# Fitting a minibinder to a proline-rich strand and loop

A protein surface made of prolines, small polar residues and glutamates poses an awkward chemical problem. Its nonpolar patches are small, and its polar groups are already well served by water. One such site, where a strand runs into a loop on an Ig-like domain-containing protein from Pseudomonas, was the target for a 64-residue minibinder.

Target sequence: MMKIRAMAYVLFALTLPMLCTPVQAATWQICRMQLRILDVLKQPYPQLQARIEKVSPASPTVECPEEGTTMTFTPETPDYQSTLPRRQWPRKGQSAQVNYRYLDGVCKGDGNSYACRIKHYPLGGQ

Starting binder: QPPGEFSAQERQRLVQYVEANYRTPEQREKLLKYLNSLLEQAKVESNRRFIKAQIQWVKSQADQ

Backbone model:
């Protein structure tokens, strides 16, 4: 009976859309941080060492570093397109604002996929 | 054993509760007491991170 087999295909096709998972676009997680510069480290490459004094997450679901902890990072221009020139780095004892942002995603290497996080450290309080 | 992790629905309910109860200093004080109590009881690492994010958000609202 051809109609019975066609009916089965229609019913099966109608259930397939229910199995589609929602597409999740990767979303930048943003933490506005007030820092106190503790030191400029030279190894393995120049970095700022800072105490995190205040953290303002962009939304309630954003996981940010804890206040009172220390972080090391290479500061970037406000558009996070390049490293901030060394002459423009805040000095030991100064305050600085960083709009820390990170994006969780999947990276590929040697034919494999693995979880990875892209991070940016723009200075300038954006 | 995995679980005890908050479901997506439980996470959503907590966020909705926080977003409905954060705007005044009195609301924030009560909310922080509740969230800190919840954090004290939480054993699952992902739940602890989620509760800490809520606490951090609420505290940041007091500065603005």
């Amino acid at each position: 009976m051809m109609k019975i087999r066609a009916m089965a295909y229609v019913l099966f096709a109608l259930t397939l859309p229910m199995l589609c998972t929602p597409v999740q676009a990767a979303t930048w997680q943003i933490c506005r941080m007030q820092l106190r510069i503790l030191d400029v480290l030279k190894q393995p490459y120049p970095q700022l060492q800072a105490r995190i004094e205040k953290v303002s997450p962009a939304s309630p679901t954003v996981e940010c570093p804890e206040e009172g902890t220390t972080m090391t990072f290479t500061p970037e221009t406000p558009d996070y397109q390049s490293t901030l020139p060394r002459r423009q780095w805040p000095r030991k004892g100064q305050s600085a604002q960083v709009n820390y942002r990170y994006l969780d995603g999947v990276c590929k290497g040697d034919g494999n996929s693995y979880a990875c996080r892209i991070k940016h450290y723009p200075l300038g309080g954006q | 054993q995995p679980p005890g992790e908050f479901s997506a629905q439980e996470r959503q309910r907590l966020v909705q509760y926080v977003e409905a109860n954060y705007r005044t200093p009195e609301q924030r004080e009560k909310l922080l007491k509740y969230l800190n109590s919840l954090l004290e009881q939480a054993k699952v690492e992902s739940n602890r991170r989620f509760i800490k994010a809520q606490i951090q958000w609420v505290k940041s609202q007091a500065d603005q």

All structures and binding outcomes here were computed rather than measured.

In the starting model, the binder's helix 3 lay along the site, while helix 1 reached target P60. Each mutant was built from the best design so far, the baseline. Residues belong to the binder unless labelled as the target's.

## Helix 3, helix 1 and the target's strand

The first mutant combined V to N at position 15 with Q to I at position 56. With both in place, the binder was predicted to fall far below the baseline. V15 had rested against target P60, while Q56 lay against target V55 and P57 and hydrogen-bonded to the target's P65 backbone. No reliable pose emerged, perhaps because asparagine is more polar than valine and isoleucine's side chain cannot hydrogen-bond.

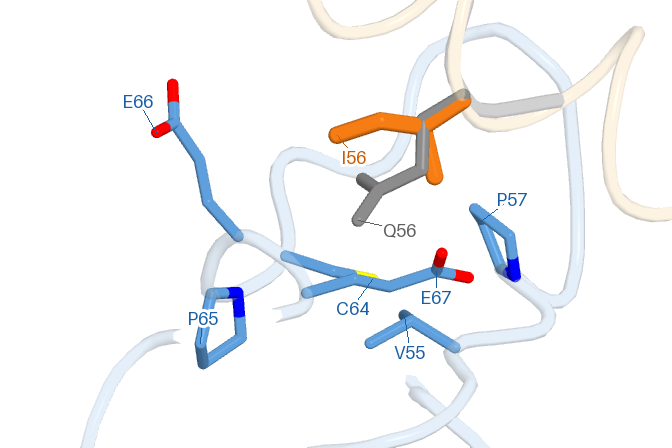
Q to I at position 56, overlaid on the earlier pose, with the old side chain gray, the new one orange, and target residues including V55, P57 and P65 blue. Dashes in these pictures mark polar contacts in a single prediction; the text counts only contacts that most of the models share.

As a result of R to K at position 49 and Q to R at position 56, much predicted affinity was lost. R49 had formed a salt bridge with target E63. Lysine kept the charge with less reach, and arginine may have been too long for the space Q56 occupied, but neither could be placed reliably.

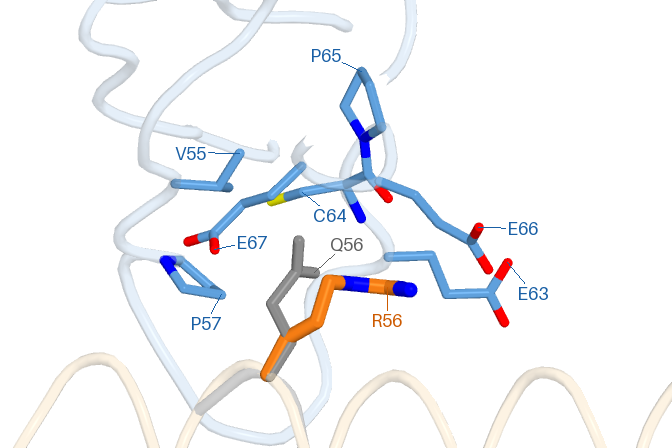
Q to R at position 56, near target V55, P57 and P65.

For K to N at position 52 with S to W at position 60, expected binding was far weaker than the baseline's. K52 had paired with target E66, and S60 had sat against target S56. Lost charge or added bulk could explain why the model found no convincing fit.

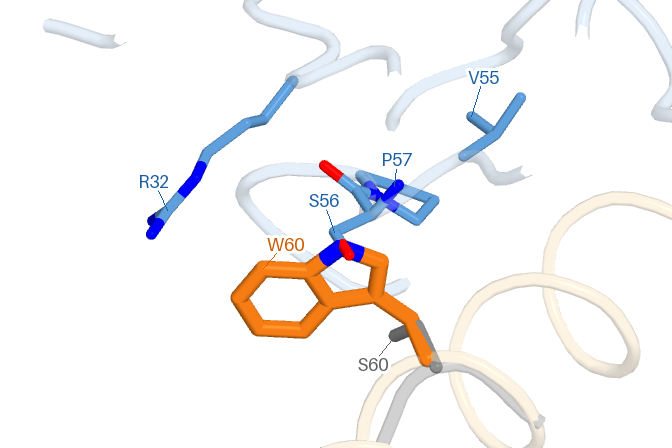
S to W at position 60, near target R32, V55, S56 and P57.

The mutant with E to F at position 19 and Q to E at position 56 was a much weaker predicted binder, with an uncertain pose. E19, on helix 1, had touched target P60, a reasonable partner for an aromatic ring. Glutamate at 56, however, may have been repelled by the target's acidic loop.

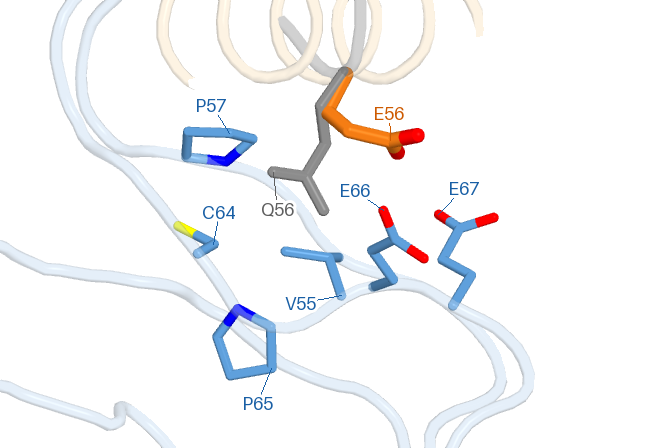
Q to E at position 56, near target P65, E66 and E67.

K to E at position 52 and Q to V at position 56 probably left the binder holding far less tightly, according to the model. No new contacts could be trusted, but the pair reversed the charge facing target E66 and removed the amide beside the target's P65 backbone.

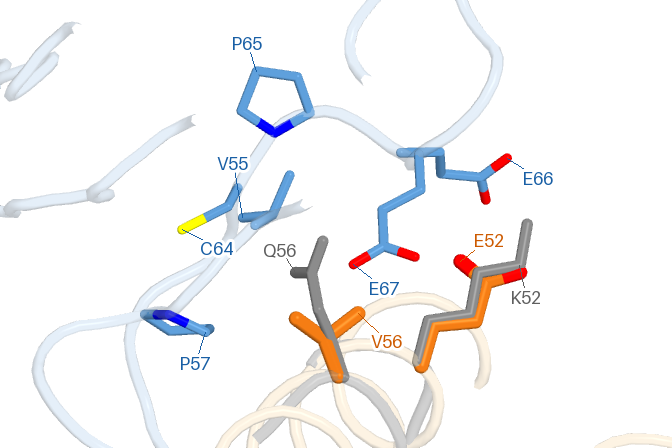
Q to V at position 56 and K to E at position 52, near target P65 and E66.

E to D at position 19 with S to P at position 60 was predicted to be strongly affinity-reducing. Aspartate has less reach toward target P60, and proline could have distorted helix 3 where it met target S56. The binder's placement was unresolved.

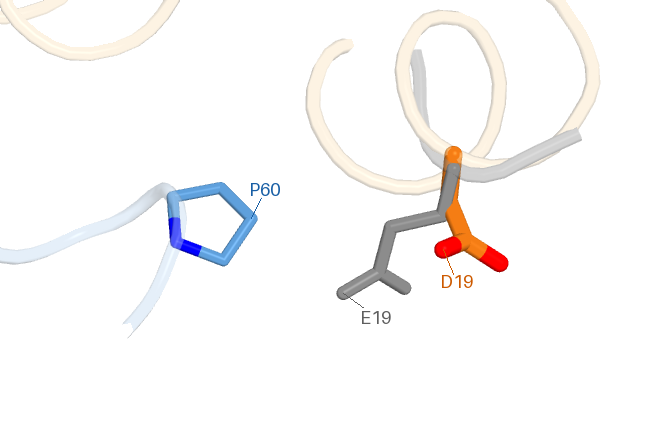
E to D at position 19, near target P60.

With Q to V at position 56 and D to L at position 63 in place, the modelled binder badly underperformed the baseline and had no clear pose. D63, at the end of helix 3, had touched target K54. Both substitutions put hydrocarbon where a polar group had faced a plausible polar partner.

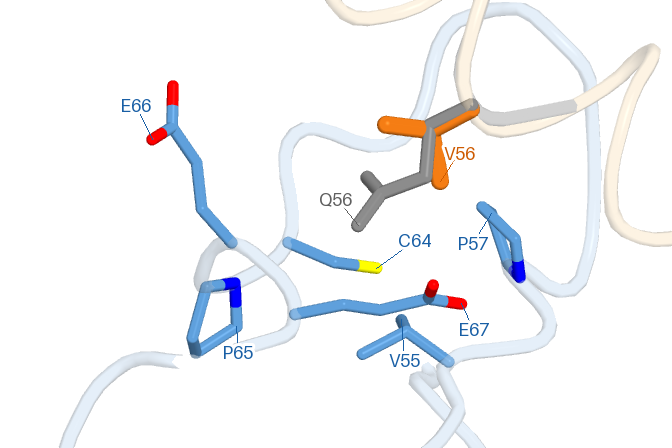
Q to V at position 56, near target V55, P57 and P65.

## The target's P60 loop and its glutamates

Q to P at position 54 and W to Y at position 57 brought a large loss of computed affinity. Q54 had touched target P60 and hydrogen-bonded to its backbone, while W57 covered target P57, S59 and P60. A mid-helix proline or a smaller aromatic ring could each account for the lack of a dependable complex.

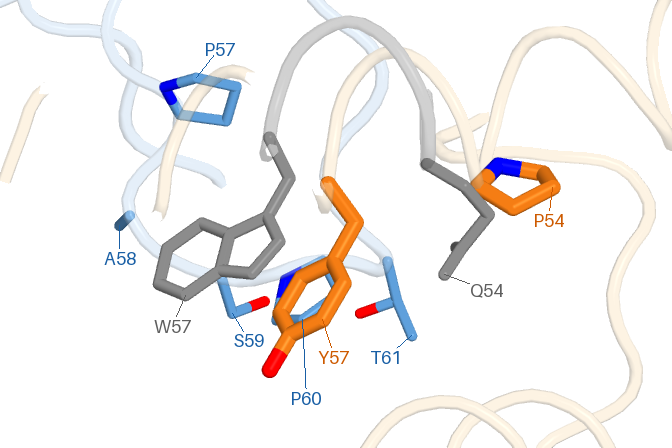
W to Y at position 57 and Q to P at position 54, near target P57, S59 and P60.

For F to L at position 50 with S to D at position 60, binding was expected to be much weaker than the baseline's. F50, on helix 3, had only grazed target E63, though it may have supported the binder's fold. Aspartate added a charge where serine had met target S56. Without a credible pose, the cause stayed open.

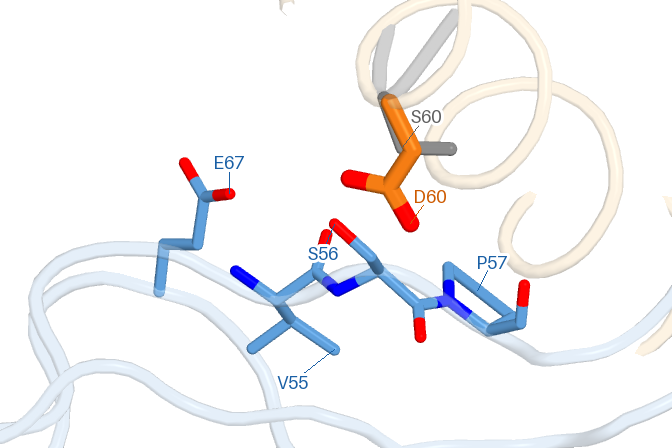
S to D at position 60, near target V55, S56 and E67.

The mutant carrying K to S at position 52 and D to N at position 63 was a far weaker binder in the prediction, and could not be positioned with confidence. It neutralized the residues facing target E66 and K54, suggesting that charge pairing helped this baseline.

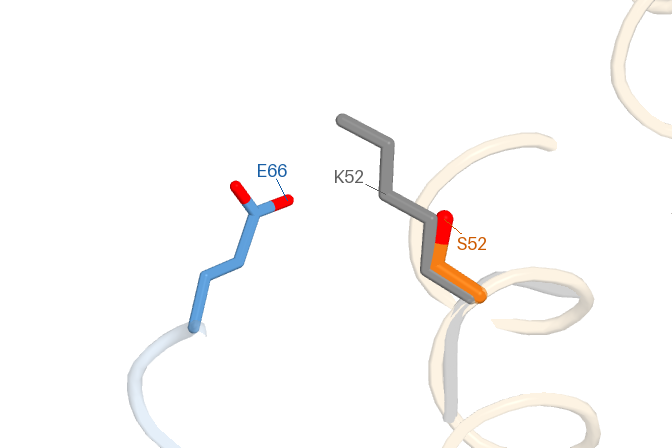
K to S at position 52, near target E66.

V to K at position 15 and Q to E at position 56 likely left the binder much more loosely bound, as modelled. Charges replaced neutral side chains that had met the target's P60, V55 and P57. Shielding charges from water is costly, which may explain why no clear arrangement appeared.

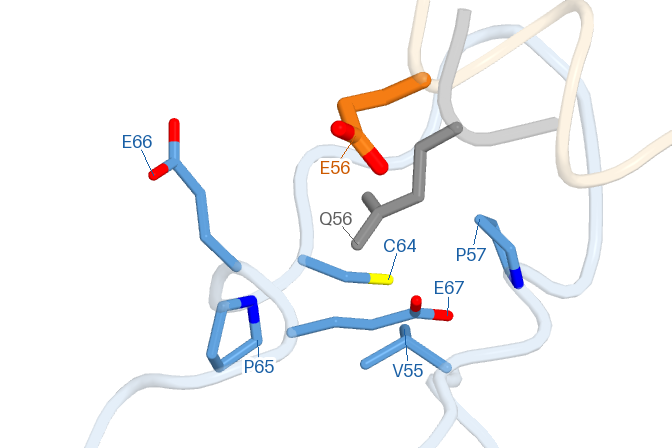
Q to E at position 56, near target V55, P57 and E66.

## The scaffold and the face of helix 3

R to K at position 23 with Q to K at position 41 was predicted to be affinity-enhancing, and this mutant became the baseline. Position 23 lay in a loop and position 41 on helix 2. Neither had a consistent target contact before or after, so contacts did not explain the gain.

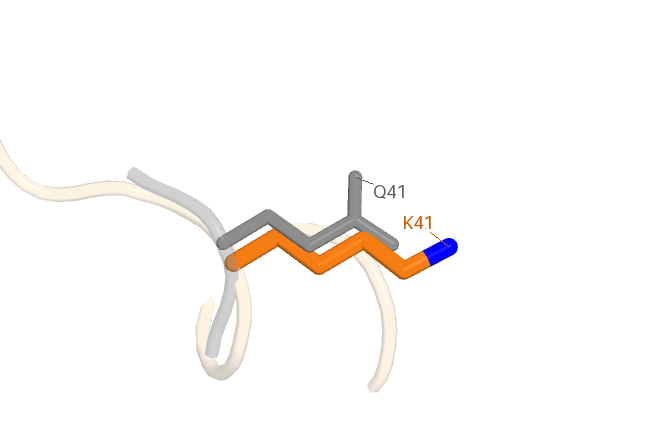
Q to K at position 41, with no target residue close enough to draw.

With K to N at position 52 and Q to L at position 56, the binder fell well short of the new baseline in predicted binding. Asparagine could not keep the salt bridge to target E66, and leucine, although close to glutamine in size, offered no polar group to the target's P65 backbone. The pose was indeterminate.

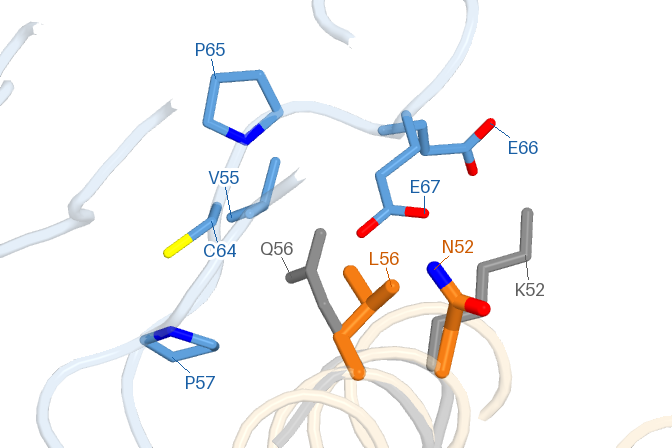
Q to L at position 56 and K to N at position 52, near target P65 and E66.

As a result of F to Y at position 6 and R to K at position 13, predicted affinity was gained, and both were carried forward. These conservative substitutions sat in the opening loop and helix 1. Neither the old nor the new residues engaged the target persistently, leaving the benefit unexplained.

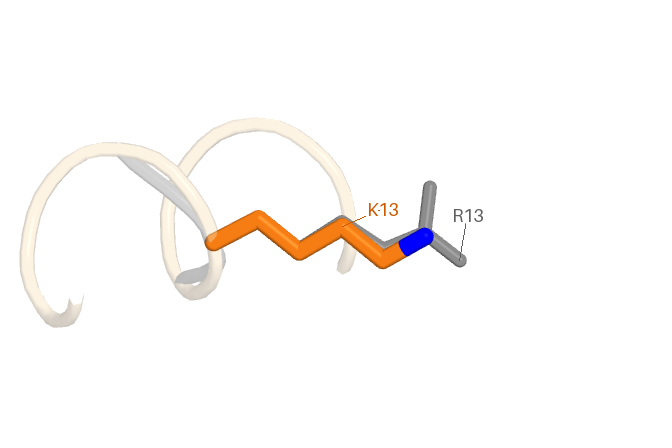
R to K at position 13, with no target residue close enough to draw.

## Where the helices meet the target's prolines

For E to L at position 19 with Q to A at position 54, expected binding was stronger than the baseline's, and both were kept. L19 lay against target P60, as glutamate had. A54 hydrogen-bonded to that proline backbone to backbone, and V18 now touched it too. Elsewhere, the salt bridges from K52 to target E66 and from D63 to target K54 were lost. A more nonpolar setting for the proline may have outweighed them, though neither substitution was tested alone.

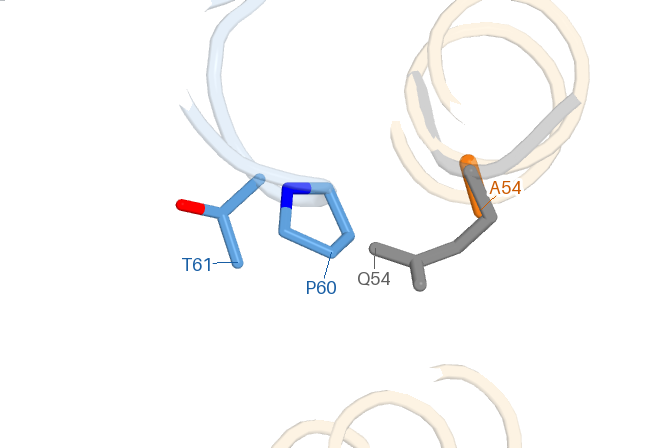
Q to A at position 54, near target P60 and T61.

The mutant with L to Y at position 19 and Q to Y at position 56 was a much weaker predicted binder than this baseline. Its placement was doubtful, but bulky rings may have crowded both leucine's spot against target P60 and glutamine's among target V55, P57 and P65.

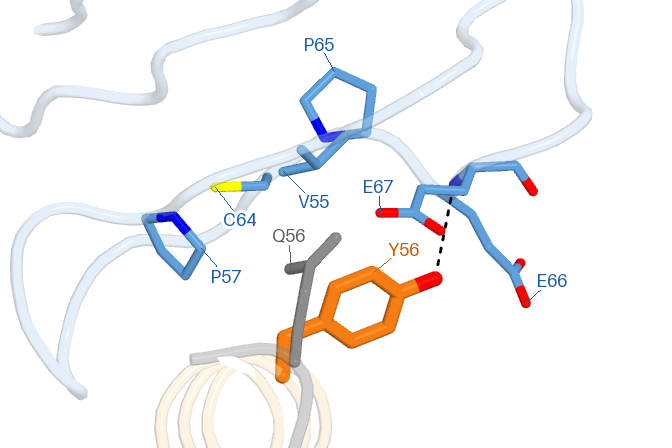
Q to Y at position 56, near target V55, P57 and P65.

W to E at position 57 and Q to Y at position 64 probably loosened binding greatly, by the model's estimate. The terminal Q64 had only brushed target S56. Trading tryptophan's broad cover of target P57, S59 and P60 for a carboxylate seemed the likelier reason that no trustworthy pose remained.

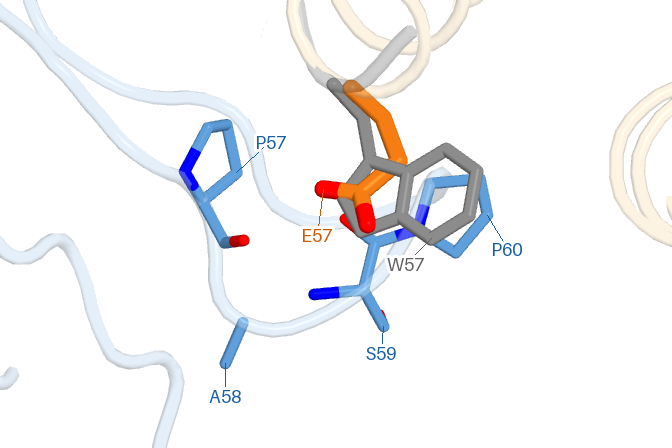
W to E at position 57, near target P57, S59 and P60.

L to M at position 19 with A to R at position 53 was computed to be sharply affinity-reducing. Methionine kept a nonpolar side chain available for target P60. A53 had sat against target E63, where there may have been no room for arginine despite its complementary charge. The new contacts were unresolved.

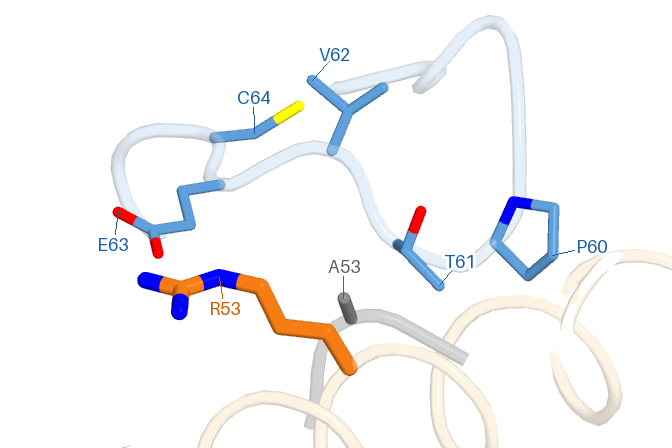
A to R at position 53, near target P60, V62 and E63.

With Q to N at position 56 and W to S at position 57 in place, the binder was predicted to trail the baseline by a wide margin, with no well-defined complex. The shorter amide may not have reached the target's P65 backbone, and serine offered little surface for target P57 and P60.

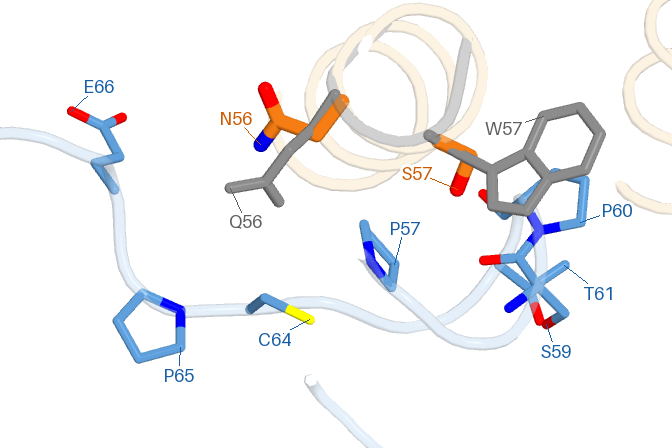
W to S at position 57 and Q to N at position 56, near target P57, P60 and P65.

## The whole interface

The best design was the mutant that introduced L19 and A54, having inherited Y6, K13, K23 and K41. Its modelled interface was confident, and its predicted binding was far better than the starting design's.

Final binder: QPPGEYSAQERQKLVQYVLANYKTPEQREKLLKYLNSLLEKAKVESNRRFIKAAIQWVKSQADQ

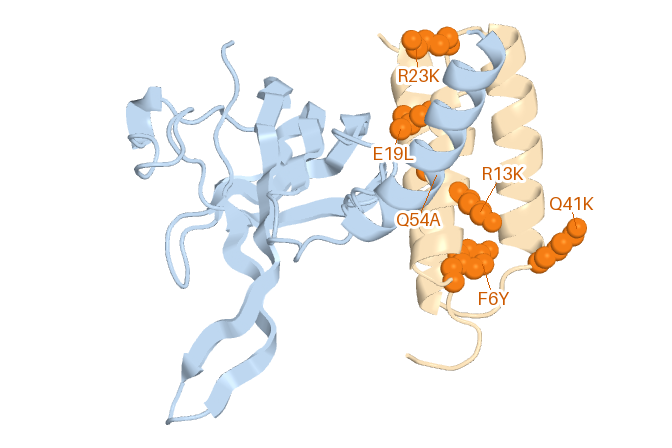
The final complex, with the target pale blue, the binder pale orange, and side chains that differ from the start as orange spheres.

The predictions favored nonpolar cover for the target's prolines: V18 and L19 against target P60, and the broad ring of W57 across target P57, S59 and P60. They also favored hydrogen bonds to the target's backbone, from Q56 to target P65 and from the backbone of a small A54 to target P60. Compact A53 and S60 fitted against target E63 and S56, respectively, and positively charged R49 paired with target E63. The salt bridges from positions 52 and 63 were absent from the final model, although both residues remained.

The predictions argued against proline in helix 3, bulk at positions 53 and 60, polar residues at 15, smaller residues at 57, and every replacement tried for Q56. Because substitutions always came in pairs, each of these warnings is an inference. The most consistent pattern favored keeping glutamine at 56 and tryptophan at 57.